Designing a nanobody against a DUF952 protein

The surface this nanobody covers is a patchwork of loops, a short helical stretch and part of a strand, with charged side chains scattered among aromatic and aliphatic ones. It belongs to a DUF952 domain-containing protein from the Microgenomates group. All structures and binding effects described here are predicted by computation, and none comes from a laboratory measurement.

Target sequence: MKVFHLVRKDDWEKRKDLEYYAPPSLEREGFIHCSTVGQVLATASRRFSGVTDLLILIVNSDKVPTEIVYEDLRGTGEKHPHIYGPLSREAIEKVIAFLCDKDGEFTSLPIELDKYD

Starting nanobody: QVQLQESGGGLVQPGGSLRLSCAASGFTRGIHEFGWFRQAPGKEREFVAASHKFLRITNYADSVKGRFTISTDNAKNTVYLQMNSLNSGDTAVYYCAAGYFTLVIRVRPEEYKYWGQGTQVTVSS

The two are predicted to dock like this:
């Protein structure tokens, strides 16, 4: 099972060489924000509109030893995967670029994600 | 929006033992760190012990090493402090603290976001 994490390139570059990936949300909120493949476009457009250096981390949930919970903490009507711990380098299967269009909208997934449901 | 409630304090003779408990409630799923601190009258709150669930490490203040043991029951979201060989220098209000994940174990009070109300421990003959 794969889940997908959106991060800006600069934020990833600061953390890519550490033993564990632990974004600020982990300390601040207690979990890492993730998406299913079907949620990636809407999440990127909602949270990262106009961002030209966005990355997608493909996370292998089988290599995450902490809990992954599909939940809707803010009552939006949609559950998102939350990872309640840091990610080892092994859990991060791949890092791919995610480009917006000229209007800053994310309208199609990178072709690398076509093999995920 | 984590709530912490300490219990188990009381009056004990020198050389005695007490076991403190701290139950966490609310949004506890992301809690990976618990700490115990204490504050004697007229003194600043000081570090006693901490436990990091993910890293599986503990840390103790030098003044309590070998006498105090921190432990956790993850199913109950409860942290304990077993205090043995108590002396008058251990008299204080003991506070439980909790935090989400960091890459290092926290030993300073300002590094913890969530605190209990405290429980009094008094060591007197």
């Amino acid at each position: 099972m794969k889940v997908f994490h959106l991060v800006r390139k600069d934020d990833w570059e600061k953390r890519k060489d550490l033993e564990y990936y632990a974004p600020p949300s982990l300390e601040r909120e207690g979990f890492i924000h993730c998406s299913t493949v079907g949620q990636v476009l809407a999440t990127a457009s909602r949270r990262f509109s106009g961002v030209t250096d966005l990355l997608i981390l493909i996370v292998n949930s089988d290599k995450v030893p902490t809990e992954i919970v599909y939940e809707d903490l803010r009552g939006t009507g949609e559950k998102h995967p939350h990872i309640y711990g840091p990610l080892s380098r092994e859990a991060i299967e791949k890092v791919i670029a995610f480009l917006c269009d000229k209007d800053g909208e994310f309208t199609s997934l990178p072709i690398e994600l076509d093999k995920y449901d | 929006q984590v709530q912490l409630q300490e219990s188990g304090g009381g009056l004990v003779q020198p050389g005695g033992s007490l076991r403190l408990s701290c139950a966490a409630s609310g949004f506890t799923r992301g809690i990976h760190e618990f700490g115990w601190f204490r504050q004697a009258p007229g003194k600043e709150r000081e570090f006693v012990a901490a436990s990091h669930k993910f890293l599986r490490i503990t840390n103790y203040a030098d003044s309590v090493k070998g006498r105090f043991t921190i432990s956790t029951d993850n199913a109950k979201n409860t942290v304990y402090l077993q205090m043995n060989s108590l002396n008058s220098g251990d008299t204080a209000v003991y506070y439980c603290a909790a935090g989400y994940f960091t890459l290092v174990i926290r030993v300073r009070p300002e590094e913890y976001k969530y605190w209990g109300q405290g429980t009094q421990v008094t060591v007197s003959s």

Residues are numbered sequentially along each chain, without an antibody numbering scheme. Each round mutates the running best, which is initially the starting nanobody, and is judged against it.

Round 1. Problem: What happens with Gly30→Trp/Phe101→Tyr? The binder's Gly30, in CDR1, only grazes target Gly30 and Tyr84, while its Phe101, in CDR3, rests against target Ala22, Leu26 and Pro86. Solution: The variant scores far below the running best, and no reliable binding pose emerges. Tryptophan may be too bulky for a glycine's place, or the new hydroxyl may suit the nonpolar patch poorly. The pair cannot tell us which.

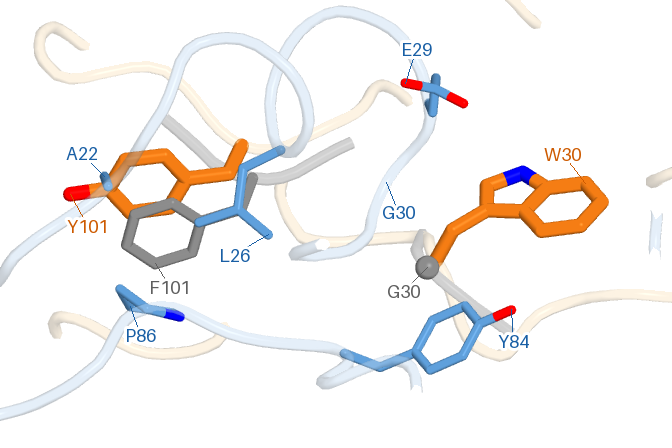
Gly30→Trp/Phe101→Tyr near target Ala22, Leu26, Gly30, Tyr84 and Pro86, with old side chains in gray, new ones in orange and target residues in blue. Throughout, dashed lines are the polar contacts of just the one model drawn; a bond that most other predictions lack is treated as absent in the text.

Round 2. Problem: How does Tyr100→Asp fare? This CDR3 tyrosine lies along the target's Glu27, Arg28, Glu29 and Gly30. Solution: Predicted affinity decreases sharply, and the complex can no longer be modelled with confidence. A broad ring can cover backbone and the nonpolar stems of charged side chains, and aspartate probably offers too little of that surface.

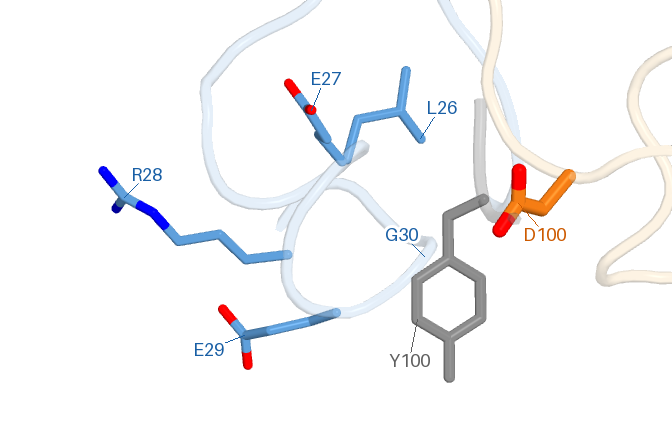
Tyr100→Asp beside target residues Leu26 through Gly30.

Round 3. Problem: And Tyr100→Glu, which puts a longer acid where the ring meets target Glu27 through Gly30? Solution: It too scores far below the running best, with no dependable pose. An extra methylene apparently cannot stand in for a ring, and the target's nearby glutamates may also repel the added charge.

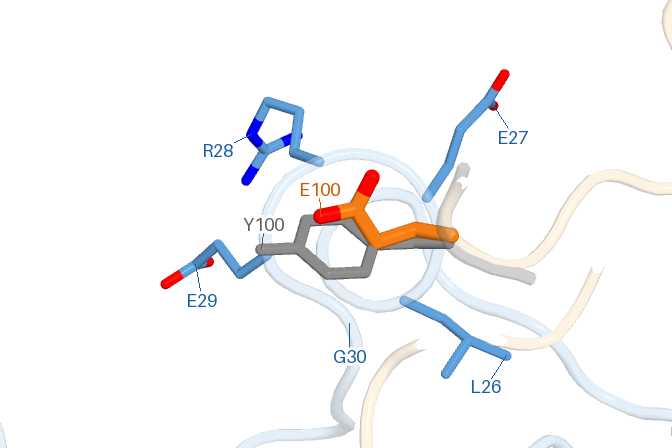
Tyr100→Glu with target Glu27, Arg28, Glu29 and Gly30.

Round 4. Problem: What about the uncharged pair Tyr100→Gln/Phe101→Tyr? The original rings cover target Glu27 through Gly30 and the Ala22, Leu26 and Pro86 patch, respectively. Solution: Predicted affinity is much lower, and the binder's placement is uncertain. Losing the ring at 100 is a plausible cause, but Tyr101 is also present in round 1, so either mutation could be responsible.

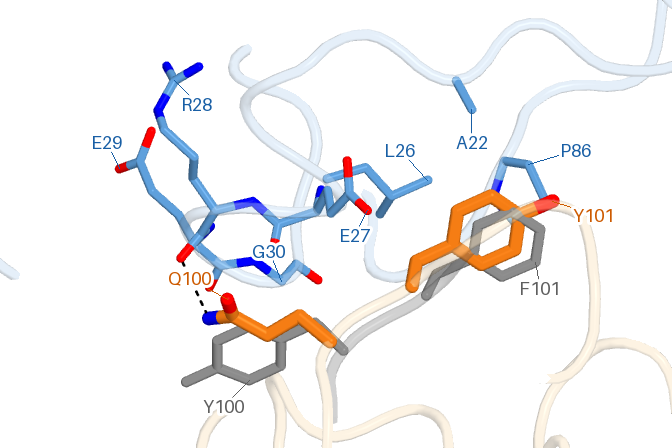
Tyr100→Gln/Phe101→Tyr among target Ala22, Leu26 through Gly30, and Pro86.

Round 5. Problem: What does Arg29→Pro/Phe101→Met do? The binder's Arg29, in CDR1, leans on target Glu67, Val69 and Tyr84 and forms a salt bridge with Glu67. Its Phe101 meets target Ala22, Leu26 and Pro86. Solution: Predicted affinity falls steeply. Pro29 still touches Glu67 and Tyr84 but gives up Val69 and the salt bridge, while Met101 no longer reaches Ala22. Elsewhere, binder Leu103 picks up target Pro86, and binder Phe27 loses target Leu73 and Tyr84. The cost may be spread across both loops.

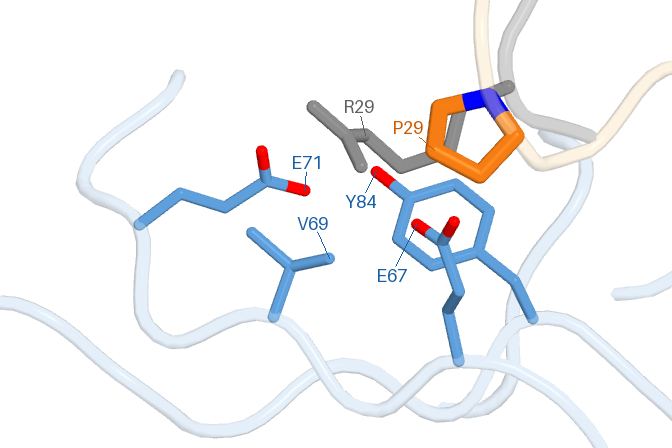
Arg29→Pro near target Glu67, Val69, Glu71 and Tyr84.

Round 6. Problem: What follows from His32→Gln? This CDR1 histidine forms a hydrogen bond with the backbone of target Tyr84. Solution: Predicted affinity increases, and the Gln32 design becomes the running best. Glutamine makes only glancing contact with Tyr84, so the contacts do not explain the gain. A modelled hydrogen bond is evidently not always worth keeping.

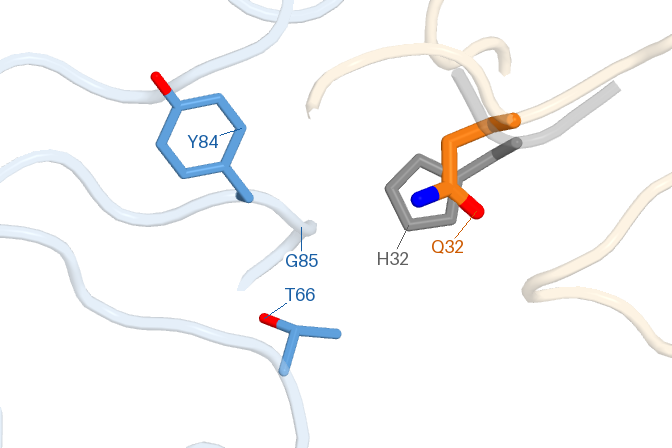
His32→Gln next to target Thr66, Tyr84 and Gly85.

Round 7. Problem: How does the interface respond to Phe101→Glu, at the ring that sits on target Ala22, Leu26 and Pro86? Solution: The design scores far below the running best. Glu101 keeps Leu26 and Pro86 but loses Ala22. Binder Leu103 gains target Tyr20 and Pro86, while binder Lys113 loses a hydrogen bond to the backbone of target Arg28. This lone mutation suggests that the patch prefers phenylalanine's nonpolar face to a carboxylate, which is costly to take out of water.

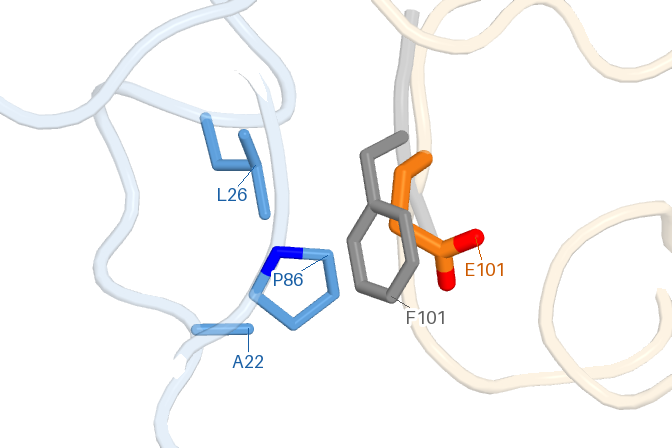
Phe101→Glu against target Ala22, Leu26 and Pro86.

Round 8. Problem: What is the effect of Phe54→Asp? This CDR2 ring nestles against target Tyr20, Thr66 and Pro86. Solution: Predicted affinity is far lower. Asp54 makes no lasting contact with the target, and binder Phe27 also comes away from target Leu73 and Tyr84. A short, charged side chain probably cannot replace the ring's packing, and the disturbance seems to reach CDR1.

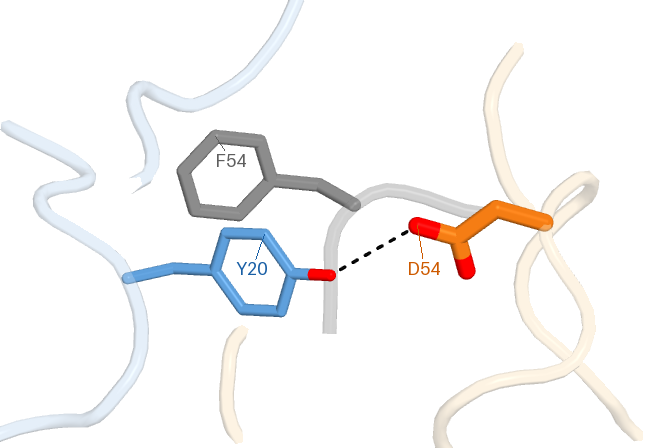
Phe54→Asp near target Tyr20, with the old binder superimposed on the new pose.

Round 9. Problem: Where does Phe27→Met/Lys113→Glu lead? The binder's Phe27, in CDR1, contacts target Leu73 and Tyr84, and its Lys113, in CDR3, hydrogen-bonds to the backbone of target Arg28. Solution: The pair scores far below the running best and yields no trustworthy pose. Methionine lacks the flat ring, and glutamate replaces a hydrogen-bond donor with a negative charge near an acidic stretch. Either could be to blame.

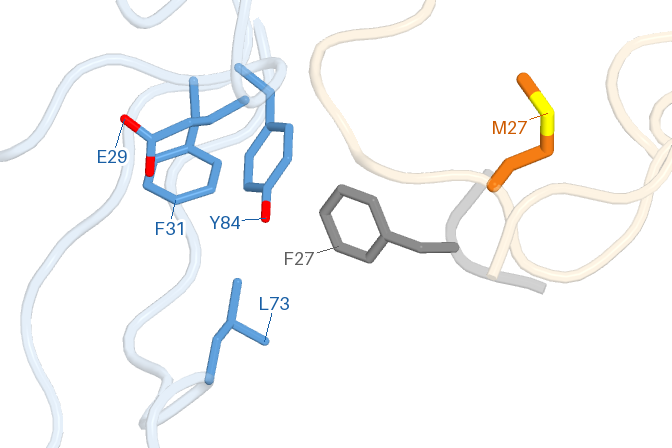
Phe27→Met near target Glu29, Phe31, Leu73 and Tyr84, with the variant superimposed on the earlier design's pose.

Round 10. Problem: How does Tyr100→Asn compare, placing a small neutral amide where the ring covers target Glu27 through Gly30? Solution: Predicted affinity again decreases greatly, with no convincing pose. Since asparagine is uncharged, repulsion is unlikely to be the whole story in rounds 2 and 3. The missing aromatic ring is the common thread.

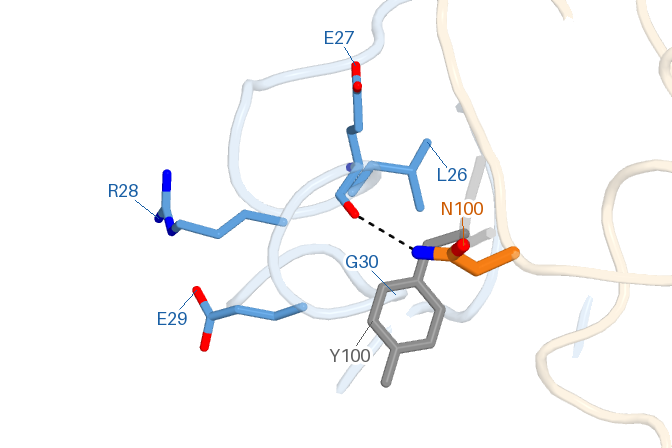
Tyr100→Asn alongside target Leu26 through Gly30.

Round 11. Problem: What comes of Phe54→Trp/Leu103→Ser? The binder's Phe54 touches target Tyr20, Thr66 and Pro86, and its Leu103, in CDR3, touches target Ala22. Solution: The variant scores below the running best. Trp54 keeps Thr66 and Pro86 but trades Tyr20 for Pro65. Ser103 loses Ala22 and merely brushes Tyr20, which binder Leu55 and Phe101 now lie against. The larger ring may fit less well, or serine may be too small, but their effects cannot be separated.

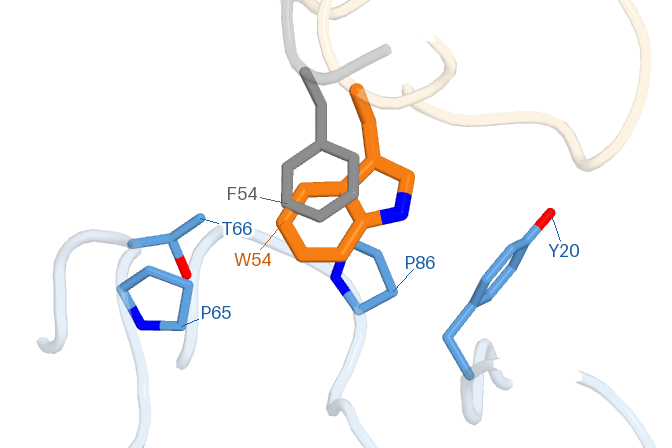
Phe54→Trp with target Tyr20, Pro65, Thr66 and Pro86.

Round 12. Problem: What about Leu103→Tyr, changing only the side chain that rests on target Ala22? Solution: Predicted affinity is higher, and Tyr103 joins Gln32 in the running best. The tyrosine keeps Ala22, extends to target Leu18, and hydrogen-bonds to the backbone of target Tyr20 and Ala22. It likely helps because this loop offers both nonpolar surface and available backbone groups, and tyrosine can use both.

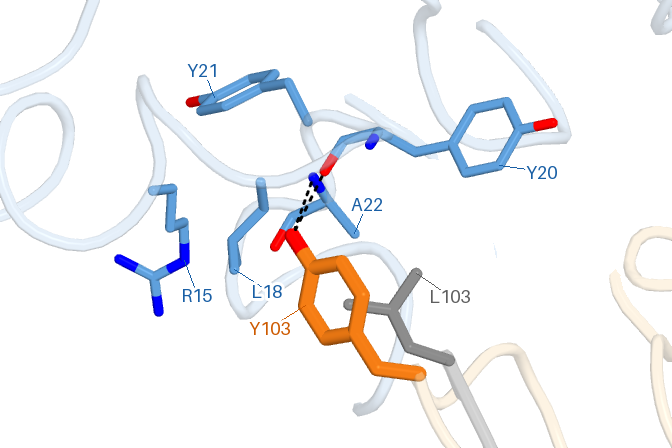
Leu103→Tyr beside target Arg15, Leu18, Tyr20, Tyr21 and Ala22.

Round 13. Problem: Does Phe34→Tyr make a difference? This CDR1 residue has no persistent contact with the target. Solution: Predicted affinity is essentially unchanged, and the running best keeps Phe34. Tyrosine does not engage the target either, so its hydroxyl presumably has little to contribute.

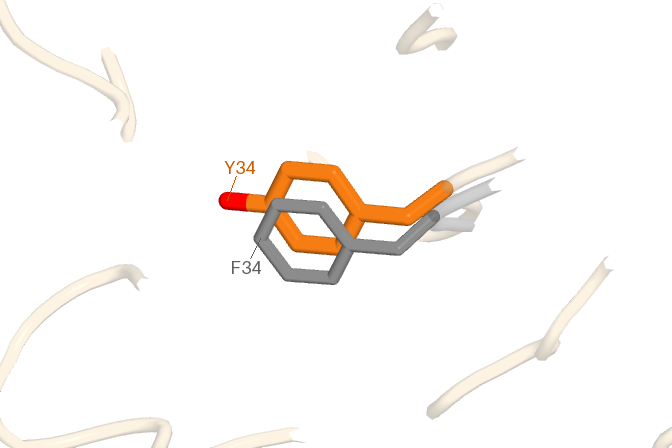
Phe34→Tyr, with no target residue close enough to be drawn.

Round 14. Problem: How does Leu55→Phe/Tyr100→Phe turn out? The binder's Leu55, in CDR2, only skims target Tyr20, while its Tyr100 spans target Glu27 through Gly30. Solution: The pair scores above the running best, and both mutations are carried forward. Phe55 now packs against Tyr20, and Phe100 covers the same stretch as the tyrosine did. The added aromatic contact may explain the gain, though neither mutation is tested alone. The hydroxyl at 100 appears dispensable.

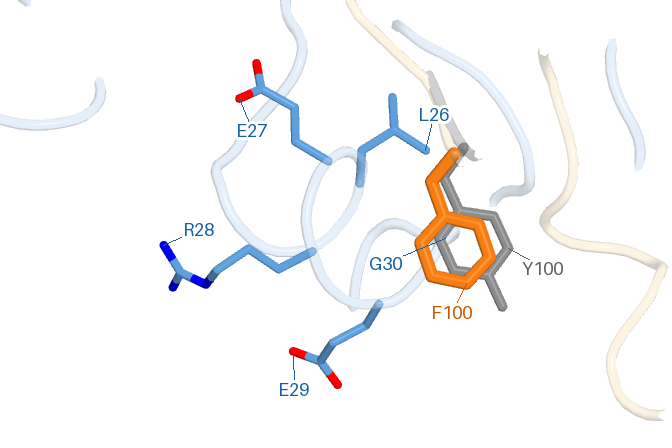
Tyr100→Phe against target Leu26 through Gly30.

Round 15. Problem: In this new setting, what does Phe100→Asn do to the contact with target Glu27 through Gly30? Solution: Predicted affinity is much lower, and the model settles on no reliable pose. As in round 10, the ring seems to be needed, even with Phe55 and Tyr103 in place.

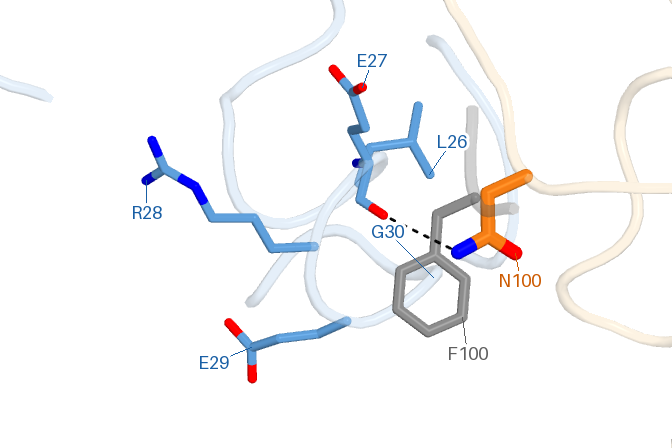
Phe100→Asn near target Glu27, Arg28, Glu29 and Gly30.

The overall best is the design from round 14, carrying His32→Gln/Leu55→Phe/Tyr100→Phe/Leu103→Tyr. Its predicted affinity is far higher than the starting nanobody's, and its interface is modelled with confidence.

Final nanobody: QVQLQESGGGLVQPGGSLRLSCAASGFTRGIQEFGWFRQAPGKEREFVAASHKFFRITNYADSVKGRFTISTDNAKNTVYLQMNSLNSGDTAVYYCAAGFFTYVIRVRPEEYKYWGQGTQVTVSS

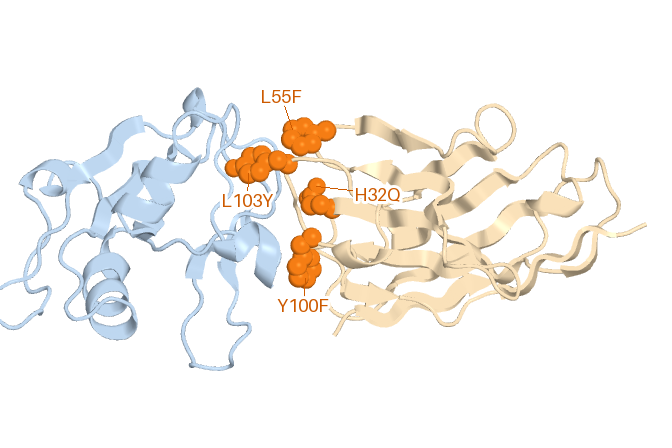
The whole final complex, with the target in pale blue, the binder in pale orange and side chains that differ from the start as orange spheres.

So what does this target want? The predictions favor aromatic side chains across CDR3 and CDR2. Binder position 100 calls for a ring over target Glu27 through Gly30, charged though that stretch is. Phe101 suits target Ala22, Leu26 and Pro86, and Tyr103 combines packing with backbone hydrogen bonds on the target loop from Leu18 to Ala22. Binder Phe54 covers target Tyr20, Thr66 and Pro86, with Phe55 also meeting Tyr20. At binder position 32, glutamine is preferred to histidine.

Other contacts look worth keeping, although they are only ever mutated in pairs. In the final model, binder Phe27 lies against target Phe31 and Tyr84, binder Arg29 forms salt bridges with target Glu67 and Glu71, and binder Lys113 hydrogen-bonds to the backbone of target Arg28. Above all, the predictions argue against trading the binder's rings at 54, 100 or 101 for acids, or the ring at 100 for a small amide.